Q: The target is a sulfhydryl oxidase from Ascomycota, possibly just one domain of it: MITKETVDISAEDKKDTPVSGNMSKNSCRVCVSFKKWMQNQNNSLFDKEKTSNLDNIDLTNCPPDSELLGRSTWTFLHTMAANYPELATAKEQVEMQEFLRVFAKHYPCFYCARDFREWMSRKENQVKANGREDLSLWICQAHNEVNRKLGKPIFDCFKWKERWREGWKDGSCE

The starting binder is a nanobody, numbered sequentially rather than by an antibody scheme: QVQLVESGGGLVQPGRSLRLSCAASGYDLSGAYVAWYRQAPGKQRELVASIDGKDYGQYADSVKGRFTISRDNGKNTVYLQMNSLKPEDTAVYYCNVFTPNYWGQGTQVTVSS

Computed backbone of the complex, before any changes:
Amino acid sequence: MITKETVDISAEDKKDTPVSGNMSKNSCRVCVSFKKWMQNQNNSLFDKEKTSNLDNIDLTNCPPDSELLGRSTWTFLHTMAANYPELATAKEQVEMQEFLRVFAKHYPCFYCARDFREWMSRKENQVKANGREDLSLWICQAHNEVNRKLGKPIFDCFKWKERWREGWKDGSCE
Amino acid sequence: QVQLVESGGGLVQPGRSLRLSCAASGYDLSGAYVAWYRQAPGKQRELVASIDGKDYGQYADSVKGRFTISRDNGKNTVYLQMNSLKPEDTAVYYCNVFTPNYWGQGTQVTVSS
């Protein structure tokens, strides 16, 4: 089947090349940061005053970018895991596994969703839904995979309970 | 058939060191998330150290700075170097592959004067 290699791999690049290197990101507000979204709108005459002010823009009443969506999503997932049963029934485990599978299918950033599904499909990364600790550690590993790709600091997975369930032992969350 | 075999435990005096080994057969540990747990008599099993697929180690506060987890892919083995051992470190130590869920039989570490 010599012809399959020459046909399948190039098709997406050939269809999408004329506008940018990544047409999905140019049309996908939640796939990139707000700064990058503004730059990708081909704003070549974008002055320095607009560039210097991008960090101060309050986006709470605007469509989310990748950073806001990501932070909100991780807050939800970690909180969900921190409130999961200490020991889950077989039915609860199946439901949680299915929830995370379907969640990864529908996450609105196409590249993010695809990467997450691929990561989850590896045997060493399948959902651990036996109980609260296992699920919290699994969510933390998933979060750190994304942080590593983005060059962000790695969250300490041993601190999941303090960060998401009980608060810091120094009392700063009280 | 997957087996995880821990070794290197024993009786030592406070302040001494031990190196635990977790050797796998039937499963390739490279890229795996591997953890060391311990369980003292009358206590719940607790997570002590973990190593992720990129060889990044994380540790419980009680062992930070004293314990080091590492991997040797050539020997298909994960190690726990335990320095400055304290009586509170006395426990059975278990090796765990996180997913799929594999456990070793455990190795006893006893720290007493």

How does it sit?

A: All structures and changes in binding described here are predicted, not measured. The binder's CDR2 and nearby framework meet the target's loop from I154 to K159, with L47, S50, Q58 and A60 around the target's F158. The binder's D52, D61 and K64 form salt bridges with R148, K159 and D156, respectively. In CDR3, F98 lies against the target's K128 and the helical residues D134, L137, W138 and Q141.

Q: The first candidate has S50→T in CDR2 and N101→I in CDR3. S50 rests against the target's F158, and N101 hydrogen-bonds to its K128. How does it compare with the start?

A: Its predicted affinity falls short, so the start remains the running best. No reliable placement emerges. Isoleucine's side chain cannot hydrogen-bond to K128, which may matter, but either mutation could be responsible.

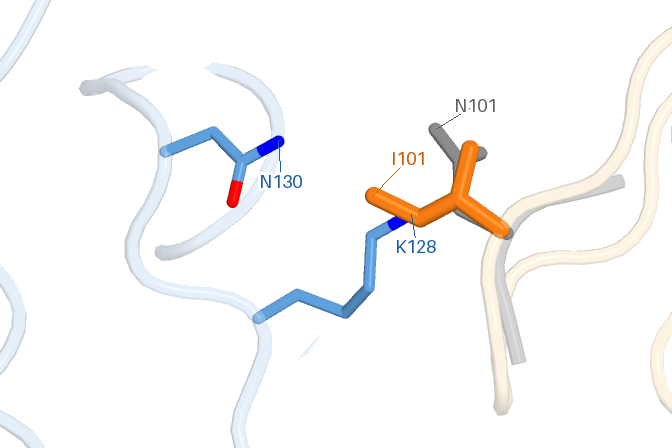
N101→I laid onto the earlier pose near K128 and N130, with the old side chain gray, the new one orange and target residues blue. In every panel, a dashed line is a polar contact in that particular model; the discussion ignores those that don't recur across predictions.

Q: Take Y33→W in CDR1 and Q58→K in CDR2. Y33 touches the target's Q141, while Q58 hydrogen-bonds to the backbone of F155 and C157 and contacts D156 and F158. Is binding damaged?

A: It is; predicted binding suffers badly, and the pose is uncertain. Tryptophan may be too bulky, or lysine may sit poorly beside F158.

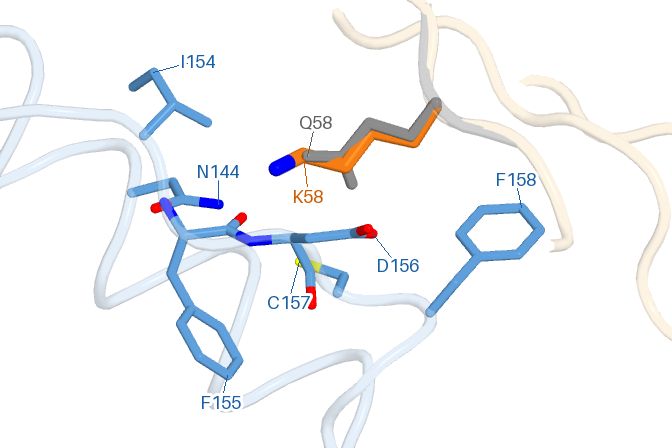
Q58→K laid onto the earlier pose beside the target's I154 to F158.

Q: G31 in CDR1 grazes the target's E124, and F98 spans the helical patch. With G31→R and F98→S, does the binder hold on as well?

A: No, it is predicted to hold far less well. There is no trustworthy pose to inspect, but serine probably leaves much of the surface at L137 and W138 uncovered. The arginine may contribute too.

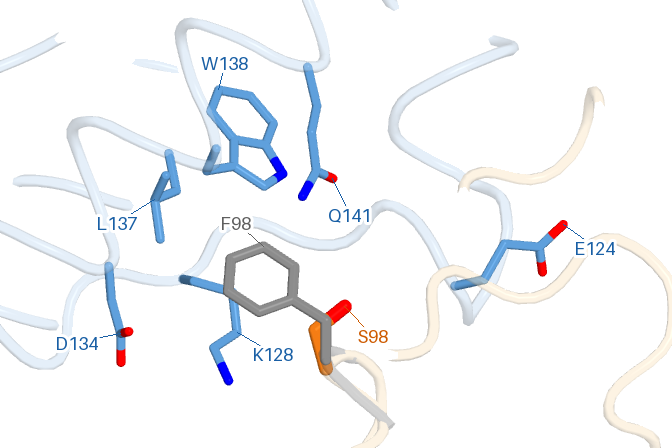
F98→S laid onto the earlier pose near the target's K128, L137, W138 and Q141.

Q: How does S50→F with Q58→M compare? Both old residues touch the target's F158, and Q58 makes those backbone hydrogen bonds.

A: It outperforms the start by a wide predicted margin and becomes the running best. F50 contacts C157 and F158, while M58 lies along D156, C157 and F158. The hydrogen bonds at 58 are gone, so enclosing F158 in nonpolar side chains seems to be worth more. The credit belongs to the pair.

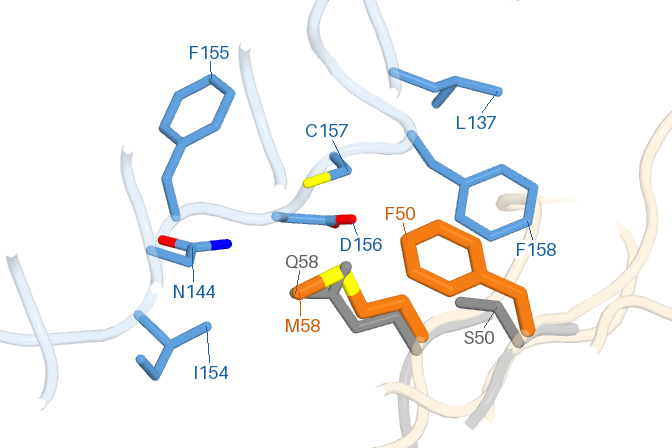
Q58→M and S50→F beside the target's D156, C157 and F158.

Q: Keeping F50 and M58, do A32→N and N101→R damage binding? A32 in CDR1 brushes the target's E124, and N101 leans on and hydrogen-bonds to K128.

A: They do; computed binding is far weaker, with no dependable pose. Arginine would bring positive charge near K128, a plausible cost, although N32 could also disturb CDR1.

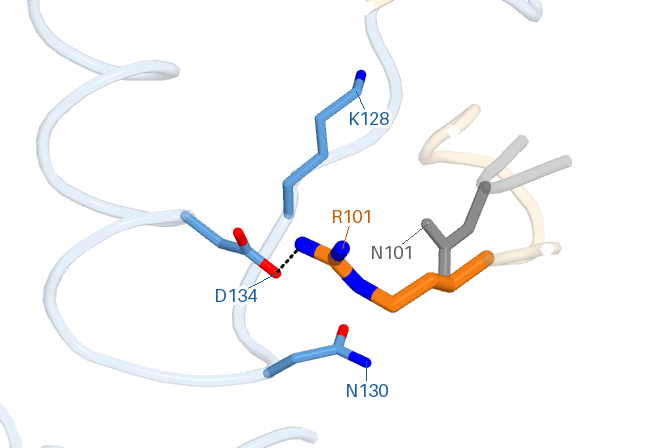
N101→R near the target's K128, N130 and D134.

Q: In CDR2, K54 lies against the target's R148, and Y59 only skims F158. Does a candidate with K54→Y and Y59→F hold on as well?

A: Yes, and it is predicted to hold better, making it the running best. Y54 contacts R148 and E145 and hydrogen-bonds to E145, while F59 still only skims F158. Replacing a positive charge beside arginine with a hydrogen-bonding ring is the likelier explanation, though neither mutation is tested alone.

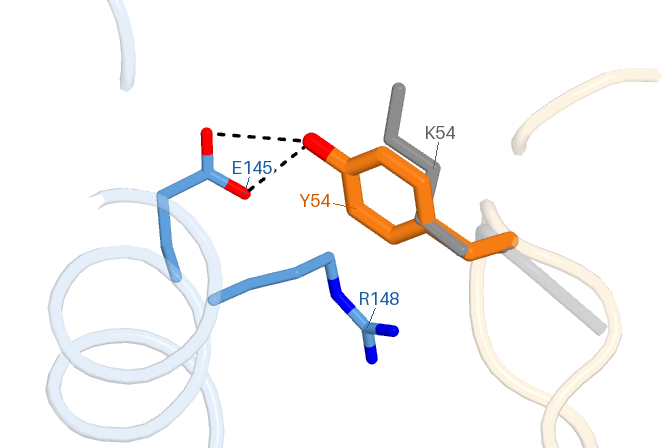
K54→Y beside the target's E145 and R148.

Q: With Y54 and F59 carried forward, how does Y33→Q with T99→R compare? Y33 touches the target's Q141, and T99 in CDR3 contacts E124 and Q126, hydrogen-bonding to the Q126 backbone.

A: It falls far short in predicted affinity. Q33 hydrogen-bonds to N125, Q141 and the E124 backbone. R99 still meets both of threonine's partners but lacks its hydrogen bond. The new bonds apparently cannot make up for losing that link, the tyrosine ring, or both.

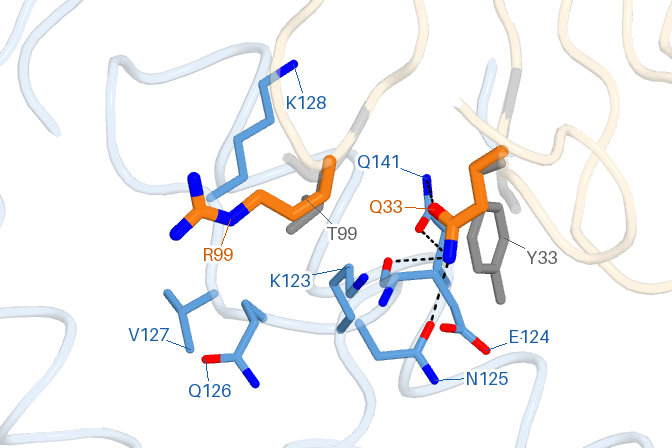
T99→R and Y33→Q near the target's E124, N125, Q126 and Q141.

Q: Do G31→E and Y54→E harm binding? G31 grazes the target's E124, and Y54 engages E145 and R148.

A: They do; modelled binding drops sharply. E31 puts negative charge near E124, and E54 touches R148 without a salt bridge while losing E145. Repulsion and lost contact probably both count.

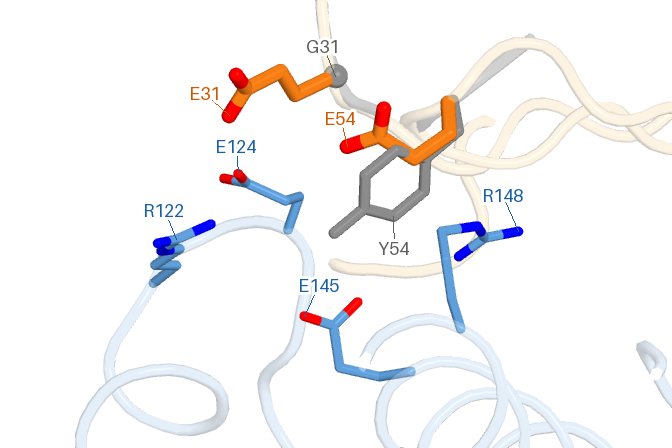
Y54→E and G31→E near the target's E124, E145 and R148.

Q: Y27 in CDR1 rests on the target's K123 in the running best, and Y54 bonds to E145. Does the binder hold on as well with Y27→Q and Y54→W?

A: No, its predicted hold is much weaker. W54 keeps the hydrogen bond and both partners, but Q27 has no lasting contact, and T99 loses its bond to the Q126 backbone. That points toward position 27, without clearing tryptophan.

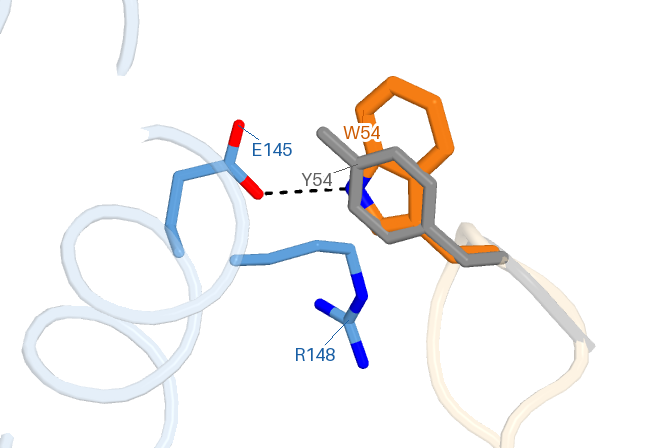
Y54→W beside the target's E145 and R148.

Q: How does F98→L with P100→N in CDR3 compare? F98 covers the helical patch and bonds through its backbone to the target's K128; P100 just reaches K123.

A: It is computed to fall well short. L98 only brushes K128 and Q141, and N100 makes no consistent contact. T99 loses Q126, and N101 loses its bond to K128. Leucine may be too small, and removing proline may loosen the loop.

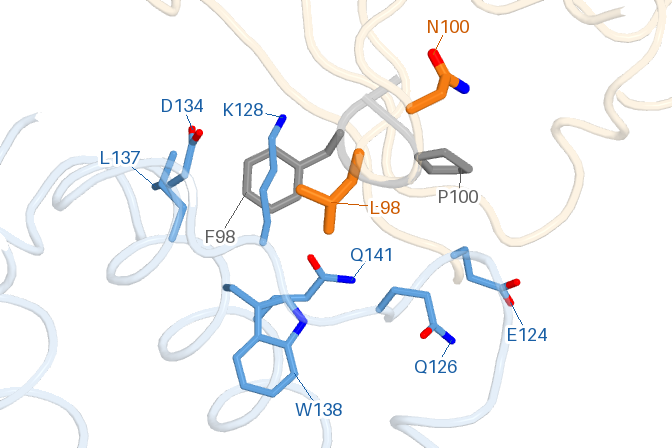
F98→L and P100→N near the target's Q126, K128, L137 and W138.

Q: Do Y54→K and P100→S damage binding? Y54 engages the target's E145 and R148, while P100 lightly touches K123.

A: They do; predicted binding suffers greatly. K54 keeps only R148, and S100 has no stable partner. Elsewhere, Y27 leaves K123, T99 loses its hydrogen bond and N101 no longer leans on K128. This fits a useful tyrosine at 54 and a loop shaped by proline, though their effects cannot be separated.

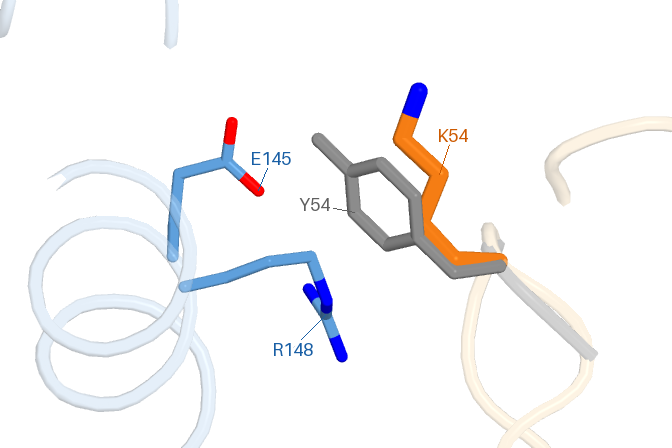
Y54→K beside the target's E145 and R148.

Q: Y33 touches the target's Q141, and F50 meets C157 and F158. With Y33→R and F50→L, does it hold on as well?

A: Yes, about as well by prediction, so the running best stands. R33 keeps contact with Q141 and hydrogen-bonds to it, N125 and the E124 backbone. L50 retains F158 but loses C157. Both may be tolerated, or a gain may offset a loss.

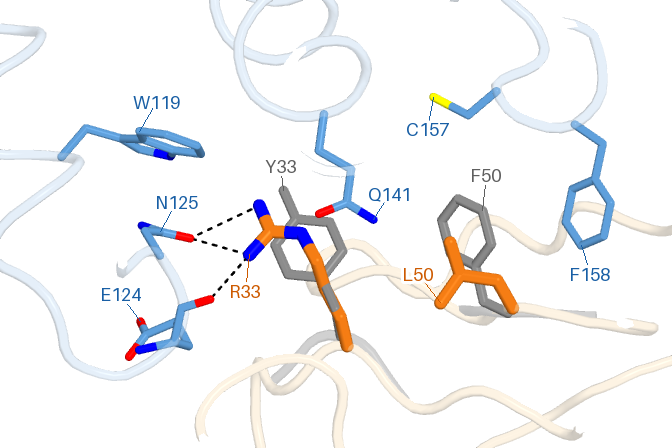
Y33→R and F50→L near the target's E124, N125, Q141, C157 and F158.

Q: How does N96→L with T99→A compare? N96 in CDR3 grazes the target's K128, and T99 holds E124 and Q126.

A: Its expected affinity is far lower. L96 finds no steady partner, and A99 contacts K128 instead. As with arginine at 99, the bond to Q126 disappears, which suggests threonine helps anchor CDR3.

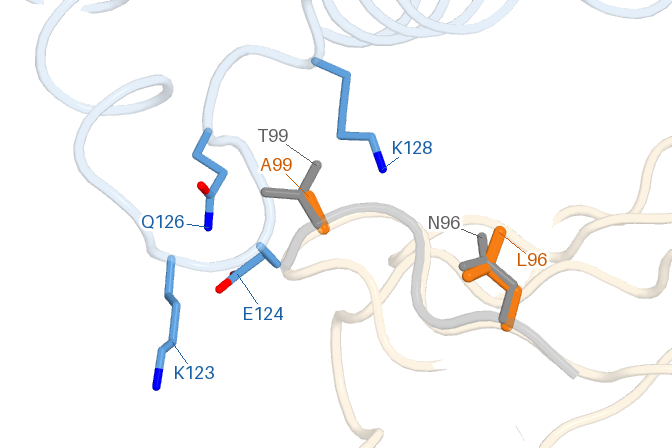
T99→A and N96→L near the target's E124, Q126 and K128.

Q: Do F59→W and N96→S hurt binding? The old residues only brush the target's F158 and K128, respectively.

A: They do; binding is predicted to be far weaker. W59 still skims F158, and S96 loses its faint contact. These small differences do not explain so large a drop.

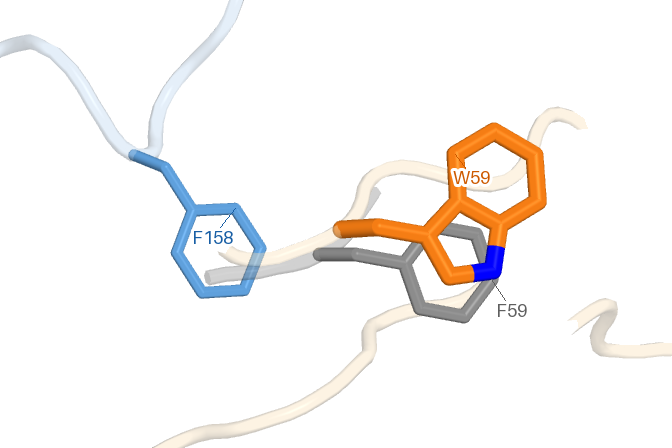
F59→W beside the target's F158.

Q: Y27 rests on the target's K123, and F59 skims F158. Does the binder hold on as well with Y27→N and F59→N?

A: No, its modelled hold is far poorer. N27 only grazes K123, and N59 remains marginal at F158. As with glutamine at 27, losing the ring against lysine may be costly, though N59 could also unsettle CDR2.

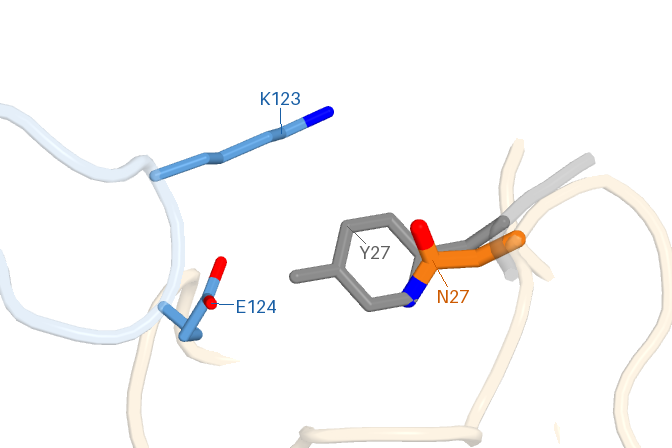
Y27→N near the target's K123 and E124.

Q: Which design is best overall?

A: The one carrying S50→F, K54→Y, Q58→M and Y59→F, which is predicted to bind far better than the start and has a confidently modelled interface.

Its sequence is: QVQLVESGGGLVQPGRSLRLSCAASGYDLSGAYVAWYRQAPGKQRELVAFIDGYDYGMFADSVKGRFTISRDNGKNTVYLQMNSLKPEDTAVYYCNVFTPNYWGQGTQVTVSS

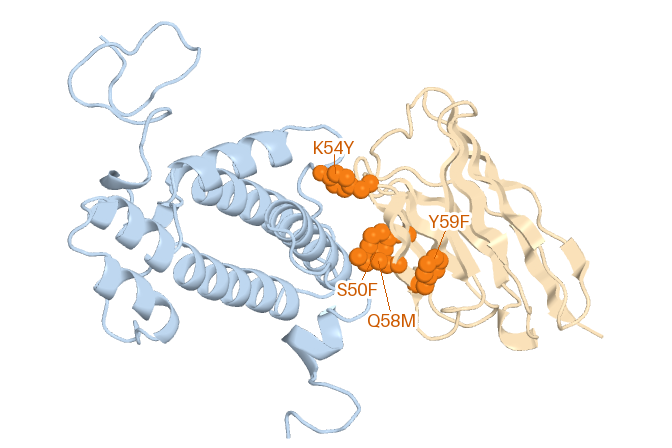
The final complex, with the target pale blue, the binder pale orange and side chains that differ from the start as orange spheres.

Q: What does this target want from a binder?

A: The predictions favor nonpolar side chains at binder positions 50 and 58, around the target's C157 and F158, and tyrosine at 54 against E145 and R148. They favor keeping F98 over L137 and W138, T99 bonded to Q126, P100 in the loop, N101 at K128 and Y27 against K123. Position 33 accepts arginine, at least alongside L50. The salt bridges from D52, D61 and K64 persist but go untested.

The predictions argue against shrinking F98, placing like charges near the target's E124 or K128, and assuming that lightly contacting positions such as 59 and 96 are free to change. Because every candidate pairs mutations, these preferences for single positions remain inferences.